The target is the flagellar protein FliT from Enterobacter sp.: MNDSSLSLKKWHALSALSNTMLSLAQSGKWDELIEQEVAYVSLVEKISITPFPPGSKHIQDQAMVMLNNVLQNEMTLKTLLQERMDELHGLMAQTGKQKNVNITYGRLSGNVLFPGEINQ

The starting antibody Fv, numbered sequentially along each chain, is: VH: QVQLVQSGAEVKKPGASVKVSCKASGYHFELYATNWMRQAPGQGLEWMGWIFPLFFFKTYADKFQGRVTFTLDTSISTAYMELSRLRSDDTAVYYCARSKSLIQNADYWGQGTLVTVSS VL: DVVMTQSPLSLPVTLGQPASISCRSSQSLKFLRYFLRVHWYLQKPGQSPQLLIYLVSRKFSGVPDRFSGSGSGTDFTLKISRVEAEDVGVYYCMQVLFMKETFGQGTKLEIK

Modelled complex:
Amino acid sequence: MNDSSLSLKKWHALSALSNTMLSLAQSGKWDELIEQEVAYVSLVEKISITPFPPGSKHIQDQAMVMLNNVLQNEMTLKTLLQERMDELHGLMAQTGKQKNVNITYGRLSGNVLFPGEINQ
Amino acid sequence: QVQLVQSGAEVKKPGASVKVSCKASGYHFELYATNWMRQAPGQGLEWMGWIFPLFFFKTYADKFQGRVTFTLDTSISTAYMELSRLRSDDTAVYYCARSKSLIQNADYWGQGTLVTVSS
Amino acid sequence: DVVMTQSPLSLPVTLGQPASISCRSSQSLKFLRYFLRVHWYLQKPGQSPQLLIYLVSRKFSGVPDRFSGSGSGTDFTLKISRVEAEDVGVYYCMQVLFMKETFGQGTKLEIK
Repeated sequence: MNDSSLSLKKWHALSALSNTMLSLAQSGKWDELIEQEVAYVSLVEKISITPFPPGSKHIQDQAMVMLNNVLQNEMTLKTLLQERMDELHGLMAQTGKQKNVNITYGRLSGNVLFPGEINQ
Repeated sequence: QVQLVQSGAEVKKPGASVKVSCKASGYHFELYATNWMRQAPGQGLEWMGWIFPLFFFKTYADKFQGRVTFTLDTSISTAYMELSRLRSDDTAVYYCARSKSLIQNADYWGQGTLVTVSS
Repeated sequence: DVVMTQSPLSLPVTLGQPASISCRSSQSLKFLRYFLRVHWYLQKPGQSPQLLIYLVSRKFSGVPDRFSGSGSGTDFTLKISRVEAEDVGVYYCMQVLFMKETFGQGTKLEIK
């Protein structure tokens, strides 16, 4: 085993987690998506510390394909999340406060919704 | 040993274009993104975008979309930034920097290229 | 548009004393913070910027131990435990979010 093989394992793990996160968002499983935070951040950090191995073009090309996939998934997740937040905000304005809508928006935003509803 | 050496200062008229070169050495050029920033006199840093050699993946800052073009010549480890339809407020020092693509940590910077746009 | 707000913008410090610079991202969506990456740069007078801290808290190669970074959520801090004359310059935080970079306004550190 060499450092190149270990580096690819982390890239495979990040790419796989990224695909799972995208699937969770596409399926509307927002609570499960939120639970992936620690693992995702940890993998990004681990990959970013590890030197990229020189001289192994095949390994580098594989890592670059996975990098592109991860970056594209991040862009798609951004779009899906923004669309969902806009939808939730619209529902809250039309129907008044519903517990499920308020709870979901609060978890995705990290803020207390409708500031006039005090005692955050 | 990582080094990025940029082309020399330029004086341009409004409406012209400028092309700044950034020659890299001391690293595997194909493994890193080249990041582009600028700094107007007395002002802070402003990001312009970046380019990655593998797949020719590019991202432009919204402000510069449609006016800036990034290109590469990997045979000489050189990145280029071309800014068109220059205005007087494009007067700045332009920087290239190396980055890891995932985290975009501009870790080594070129010396900067002053571009002056004056009527 | 996401902005990075630095505080203070001007920081006069006595040699040997600590300094602290804060930076806040306007990105408020907690979920999107998974993708937020924060770096710190120093631009010494007449020089190109140089990387100090990447990924919030990791020191770049050759950066003295007196520099440290911390933060979470939208709030980030660069600390210098004992300011030296060579630390003079403008400090920038920078965030990366969805492949786009945003610099803070800069903090000018001076010896008083």

The effects on binding described here may be plausible, but they and the structures behind them are computed, not measured.

What does heavy K100D+L102F do to the starting design, our initial template? Computed binding goes down sharply. In the template, heavy Lys100 hydrogen-bonds to the backbone of target Ser48, and heavy Leu102 rests against target Trp11, Val44 and Leu67. The variant cannot be placed reliably, so the lost donor and the bulkier ring are only suspects.

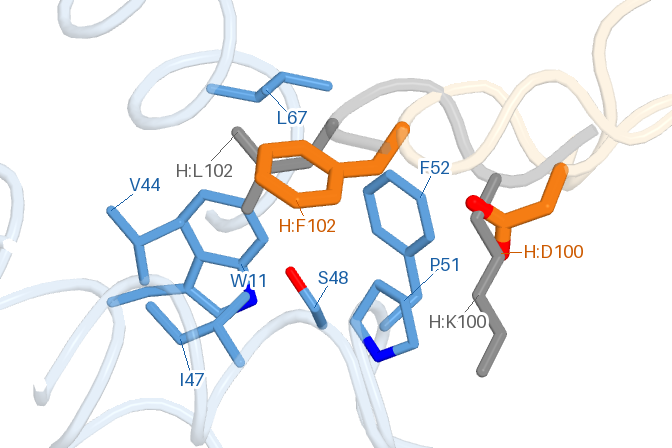
Heavy K100D+L102F is shown near target Trp11, Val44, Ser48 and Leu67, with old side chains gray, new ones orange and target residues blue. Here and below, any dashes link polar atoms that lie close in one sampled model; the text counts only contacts that most of the models share.

How does light F31I+L32W fare? It is predicted to diminish binding greatly. Light Phe31 originally meets target Leu33 and Leu81, while light Leu32 only grazes the latter. Both replacements stay hydrophobic, yet no dependable complex emerges to show which is responsible.

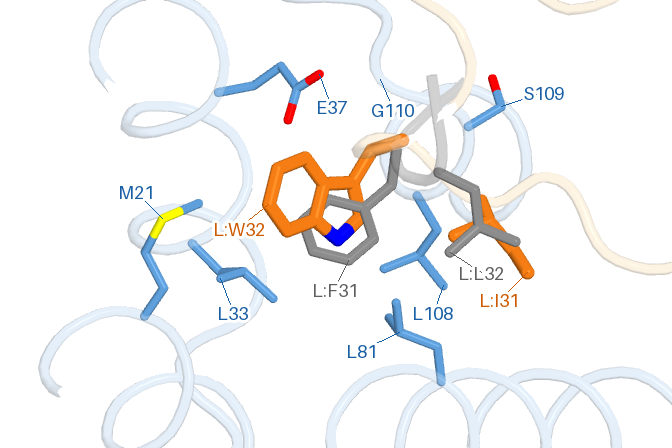
Light F31I+L32W appears with target Leu33, Leu81 and Leu108.

What about heavy L54Y with light K30N+R58V? Computed binding goes up, and this variant becomes the template. Heavy Tyr54 keeps the leucine's contact with target Met64 and adds a hydrogen bond to target Asp61, a plausible benefit of a ring with a polar tip. Light Asn30 loses the backbone hydrogen bond to target Ser109, and light Val58 trades a salt bridge with target Glu45 for packing against that residue and Ile49. The credit cannot be divided among the replacements.

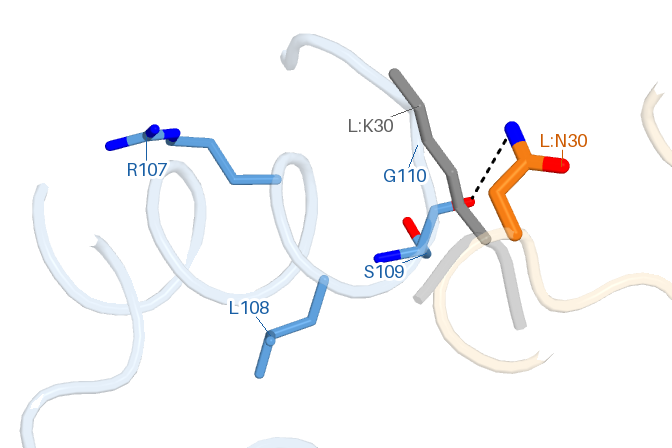
Light K30N is drawn beside target Leu108, Ser109 and Gly110.

Which way does heavy F57N with light F31I move the prediction? The pair is predicted to boost binding and is carried forward. Heavy Asn57 gives up the ring's contacts with target Leu71 and Gln72 and just brushes target Asn68. Where light Phe31 touches target Leu81 and Met85, the isoleucine reaches target Leu33, Ile34, Leu81 and Leu108, with a backbone hydrogen bond to the last. A branched chain may fit this hydrophobic patch well, and its earlier poor showing may reflect light L32W or the different template.

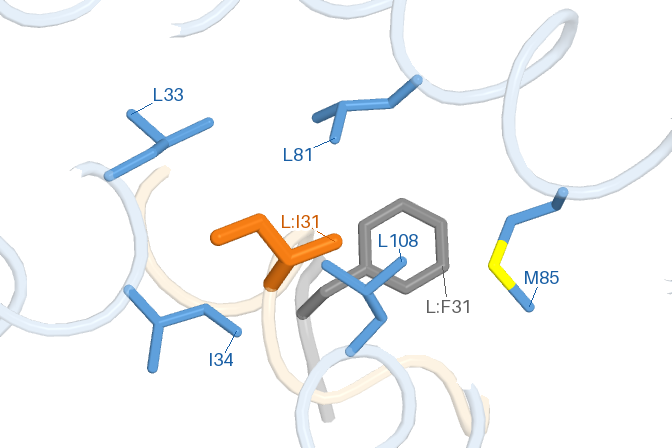
Light F31I sits among target Leu33, Ile34, Leu81, Met85 and Leu108.

What follows from heavy Y54I with light I31F? Computed binding drops steeply. Isoleucine cannot make the hydrogen bond from heavy Tyr54 to target Asp61, and restoring light Phe31 may disturb the fit around target Leu33 and Ile34. Both ideas are tentative because the variant's placement is uncertain.

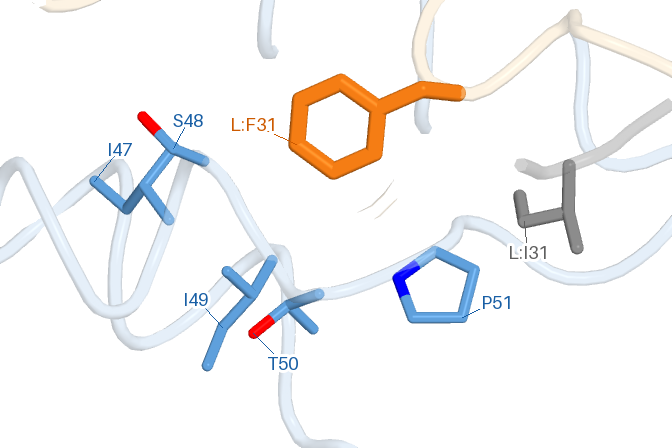
Light I31F is shown with target Ile47, Ser48 and Ile49, with the old binder laid onto the new pose.

How does the template respond to light F35W+M99V? Its computed binding goes far down. Light Trp35 retains the phenylalanine's contacts with target Tyr40, Glu74 and Leu77 and adds Met21. Light Met99, however, lies against target Leu71 and Met75, whereas the shorter valine scarcely reaches Met75. The binder also shifts, and heavy His28 and Leu31 lose contacts. Either added bulk or lost reach could be the cause.

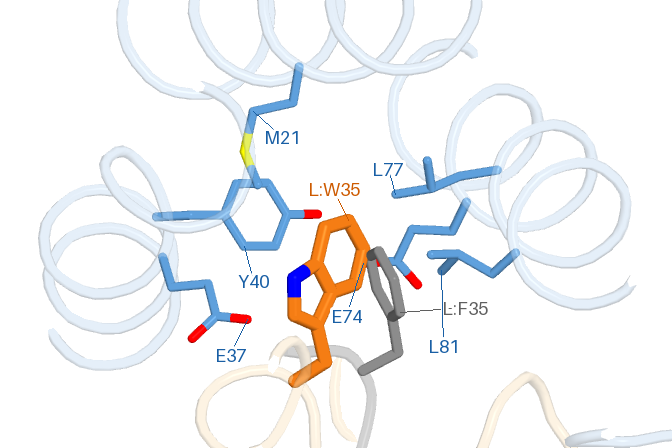
Light F35W faces target Met21, Tyr40, Glu74 and Leu77.

What would you expect of heavy H28T with light N30L+R33D? This combination is predicted to diminish binding. Light Arg33 forms a salt bridge with target Glu37, but the aspartate lies against target Tyr40 and near the like-charged Glu74, which is probably unfavorable. In the shifted complex, heavy Thr28 lacks the histidine's contact with target Pro53. Light Asn30, which in this template has a backbone hydrogen bond to target Ser109, gives way to a leucine facing target Leu81, Gln82 and Met85.

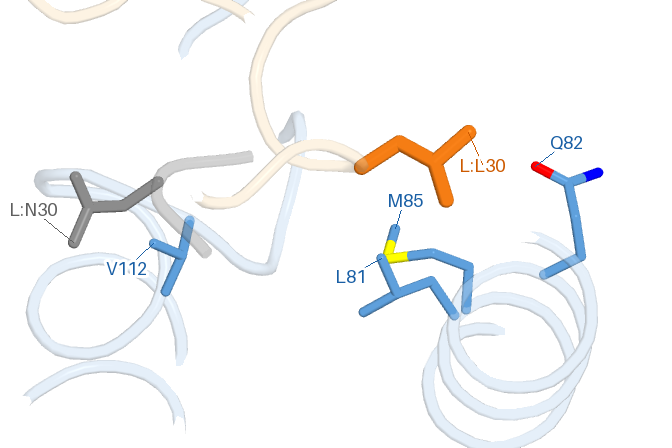
Light N30L appears with target Leu81, Gln82 and Met85, with the old binder superposed on the new pose.

And heavy L102M with light N30W? Computed binding goes down. Heavy Met102 keeps target Val44 and Leu67 and adds Leu14 and Leu71, while light Trp30 spreads beyond target Ser109 and Gly110 to Met85, Val112 and Leu113. These gains do not explain the result, though contacts lost elsewhere with target Pro53 and Ile34 may matter. Touching more of the target need not improve a design.

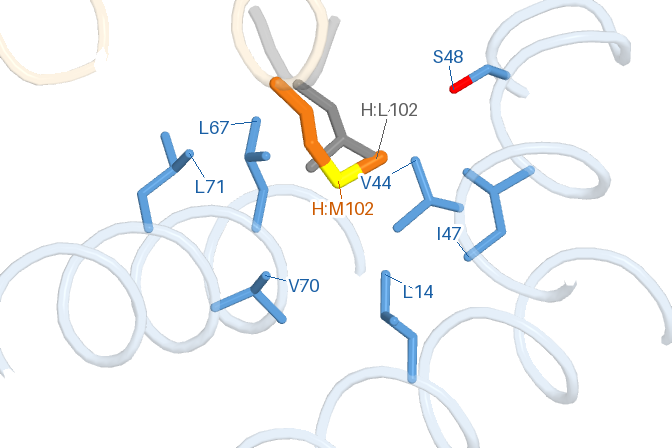
Heavy L102M is pictured with target Leu14, Val44, Leu67 and Leu71.

What happens with heavy L31D and light N30L+R33F? Computed binding falls a long way, and no trustworthy arrangement is found. In the template, heavy Leu31 nestles against target Phe52, Pro53, Gln60 and Met64, a largely nonpolar site that probably suits a carboxylate poorly. Light Phe33 also cannot keep the arginine's salt bridge to target Glu37, and the effect of light Leu30 on the bond to target Ser109 is unknown.

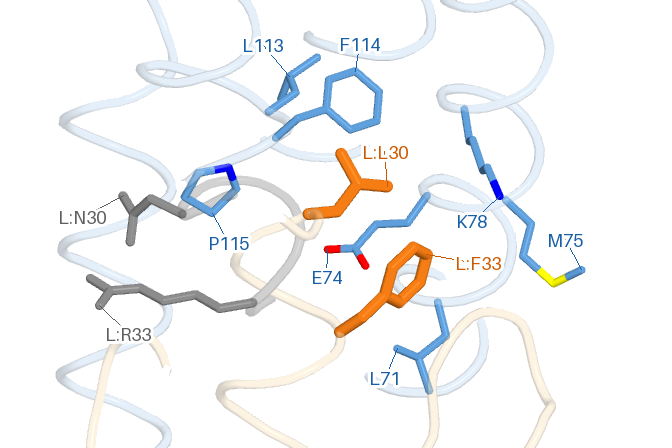
Light N30L+R33F is drawn with target Glu74, Met75, Lys78 and Phe114, with the old binder overlaid on the new pose.

Where does light R33D+F98Q lead? It is predicted to diminish binding severely. An acid replaces the partner of target Glu37, and glutamine removes the light Phe98 ring that lies along target Glu74, Met75 and Lys78. Repulsion and lost packing are reasonable guesses, but the modelled complex is too uncertain to confirm them.

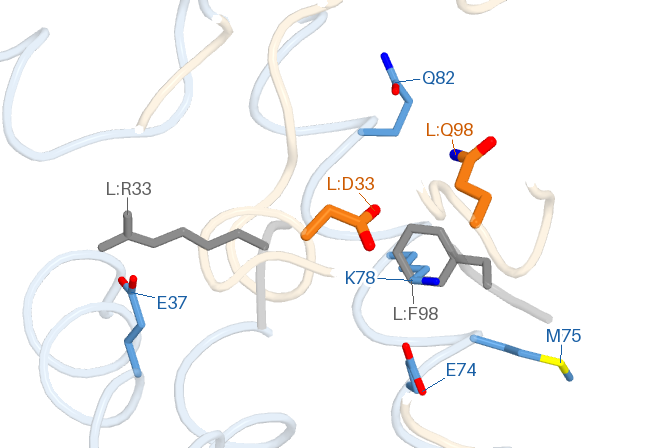
Light R33D+F98Q is shown with target Glu37, Glu74, Met75 and Lys78.

What comes of the histidines in light Y34H+F98H? Computed binding goes down markedly, with no reliable placement. Light Tyr34 covers target Met21, Leu33, Ile34 and Glu37 and hydrogen-bonds to the backbone there, while light Phe98 leans on the helix bearing target Met75. Smaller, more polar rings may substitute poorly at either site.

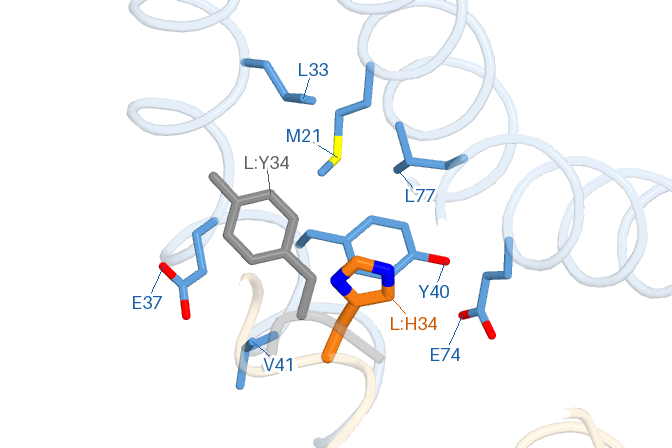
Light Y34H appears near target Met21, Leu33, Glu37 and Tyr40.

How does light I31K+F98Q compare with the template? Computed binding is far lower. Lysine brings a charge to the position facing target Leu33, Ile34 and Leu81, and the ring beside target Lys78 is again removed. Either could be costly, and the new contacts cannot be read with confidence.

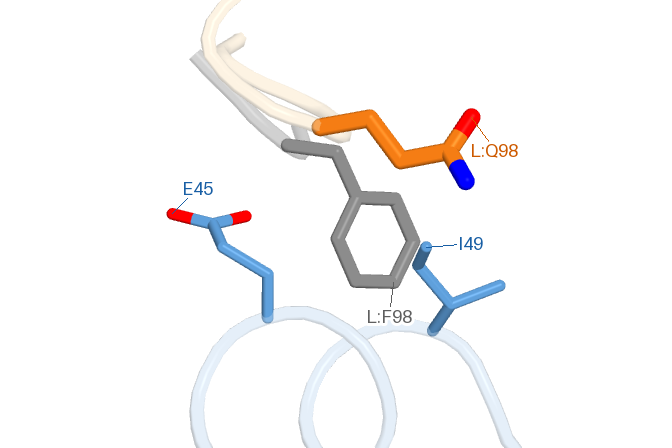
Light F98Q is drawn with target Glu45 and Ile49, with the old binder laid onto the new pose.

What is the effect of light Y34L+V58R? It is predicted to boost binding, giving a new template. Light Leu34 gives up the tyrosine's hydrogen bonds and settles against target Met21, Gln36, Glu37 and Tyr40. Light Arg58 restores the starting salt bridge with target Glu45 and also touches Ile49. As the binder shifts, heavy Asn57 gains a hydrogen bond to target Asn68, heavy Phe55 meets target Val65, and light Ile31 reaches target Trp30. The benefit may therefore be spread across the interface.

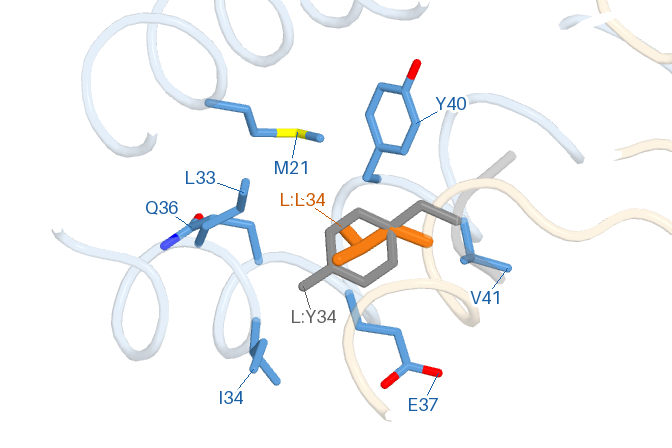
Light Y34L lies beside target Met21, Gln36, Glu37 and Tyr40.

What does light L55H+F98E bring? Computed binding goes down sharply. Light His55 adds a hydrogen bond to target Glu45, which the leucine simply touches, and light Glu98 forms a salt bridge with target Lys78 while losing the ring's contact with Glu74. The binder moves, and heavy-chain contacts with target Val65 and Asn68 are lost. The new polar pairs apparently do not repay what is given up.

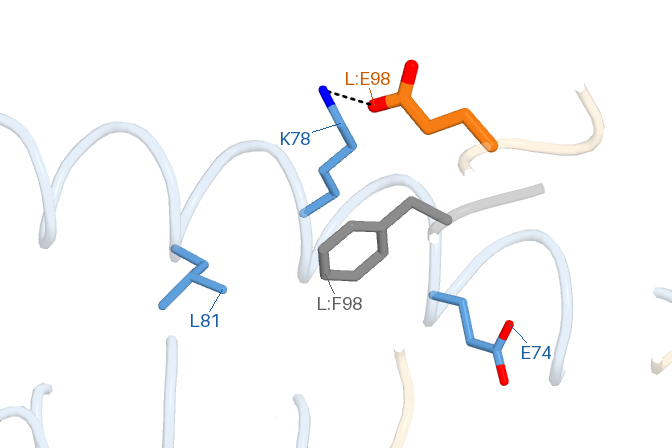
Light F98E is pictured with target Glu74, Lys78 and Leu81.

How about heavy S101M+I103L with light L34K? Computed binding is about level, so the template stays. Heavy Met101 presses against target Leu67 and Leu71, which the serine hardly reaches, and heavy Leu103 adds target Val44 to the existing Ser48 contact. Light Lys34 touches target Ile34 and Glu37 but loses Met21, Gln36 and Tyr40. Gains and losses may cancel in this shifted complex.

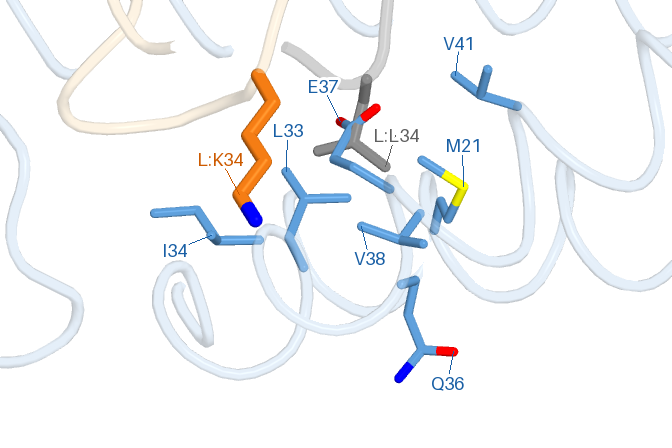
Light L34K is shown with target Met21, Ile34, Gln36 and Glu37.

What results from heavy Y32L with light R37Y? The pair is predicted to diminish binding greatly. Heavy Leu32 lacks the tyrosine's steady contact with target Phe52, and light Tyr37 touches target Val44 in place of the arginine's salt bridge to Glu74. Losing that charge pair is a plausible cause, although it is not tested alone.

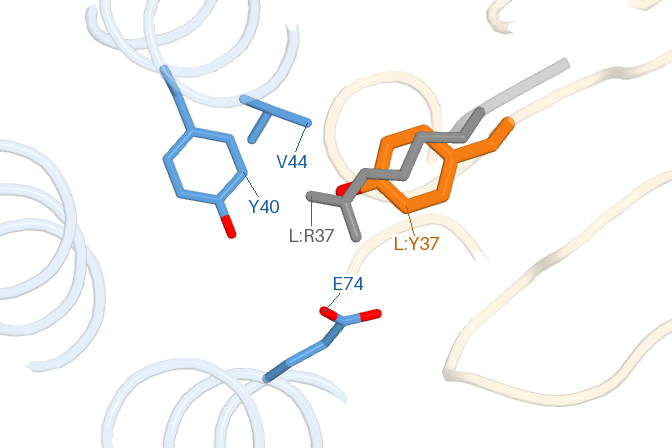
Light R37Y appears with target Tyr40, Val44 and Glu74.

And if the replacements are heavy Y32F and light R58L? Computed binding holds roughly steady, and the template is kept. Heavy Phe32 also loses target Phe52, which points toward light R37Y as the larger problem in the preceding variant. Light Leu58 still touches target Glu45 but has neither the salt bridge nor the contact with target Ile49, suggesting that both are dispensable here.

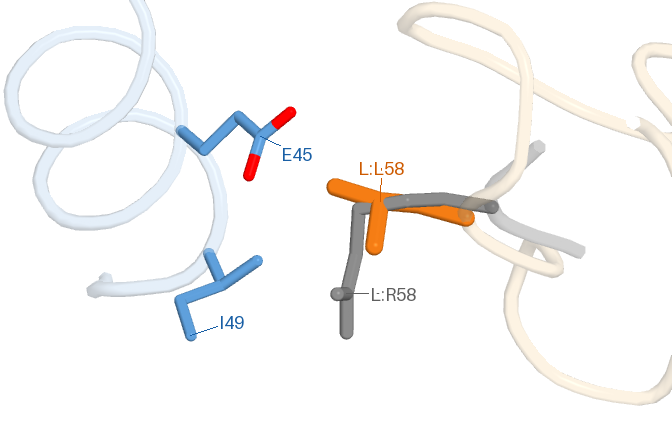
Light R58L is drawn beside target Glu45 and Ile49.

How does light R37K+L55N turn out? Computed binding goes down. Light Lys37 preserves the salt bridge to target Glu74, whereas light Asn55 only skims target Glu45 and Ser48, losing the leucine's closer fit against Glu45. Contacts with target Val65, Asn68 and Gln36 also lapse, but they do so in the preceding, neutral variant too. Weaker packing or lysine's different geometry seems the likelier explanation.

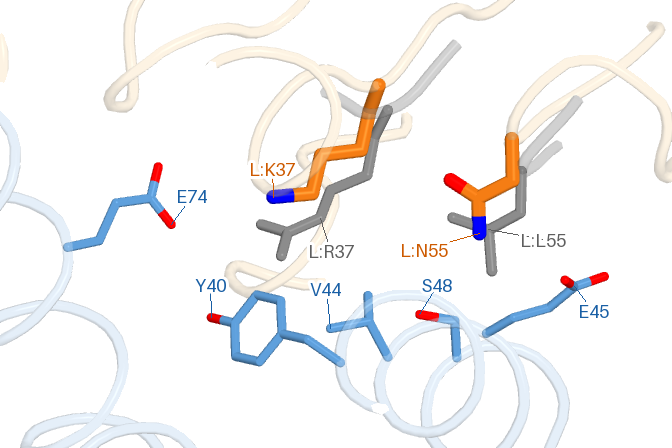
Light R37K+L55N is shown with target Glu45, Ser48 and Glu74.

The best design of the series is the template reached with light Y34L+V58R. It differs from the start by heavy L54Y+F57N and light K30N+F31I+Y34L, its interface is modelled with confidence, and its computed binding is far above that of the start.

Its sequence is: VH: QVQLVQSGAEVKKPGASVKVSCKASGYHFELYATNWMRQAPGQGLEWMGWIFPYFFNKTYADKFQGRVTFTLDTSISTAYMELSRLRSDDTAVYYCARSKSLIQNADYWGQGTLVTVSS VL: DVVMTQSPLSLPVTLGQPASISCRSSQSLNILRLFLRVHWYLQKPGQSPQLLIYLVSRKFSGVPDRFSGSGSGTDFTLKISRVEAEDVGVYYCMQVLFMKETFGQGTKLEIK

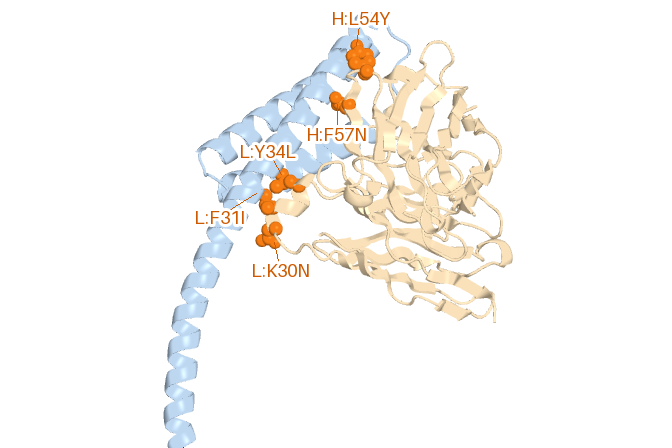
The whole final complex shows the target in pale blue and the binder in pale orange, with side chains that differ from the start as orange spheres.

Against FliT, the predictions favor hydrophobic coverage of the helices, supported by well-placed polar partners. On the light chain, they favor a branched Ile31 against target Trp30, Leu33, Ile34 and Leu81, with light Leu34 and Phe35 around target Met21 and Tyr40. They also favor keeping light Phe98 and Met99 along target Leu71 to Lys78, light Leu55 at target Glu45, and the positive light Arg33 and Arg37 near target Glu37 and Glu74.

On the heavy chain, the preferred design has nonpolar Leu31, Phe55 and Leu102 around target Met64, Val44 and Leu67, and hydrogen bonds from heavy Tyr54, Asn57 and Lys100 to target Asp61, Asn68 and Ser48, respectively. Light positions 34 and 58 appear to allow some variety.

Because every variant combines replacements, these preferences remain inferences. The predictions argue against putting acids near the target's glutamates, charging its hydrophobic patches, exchanging light Phe98 for a polar residue, and enlarging side chains merely to add contacts.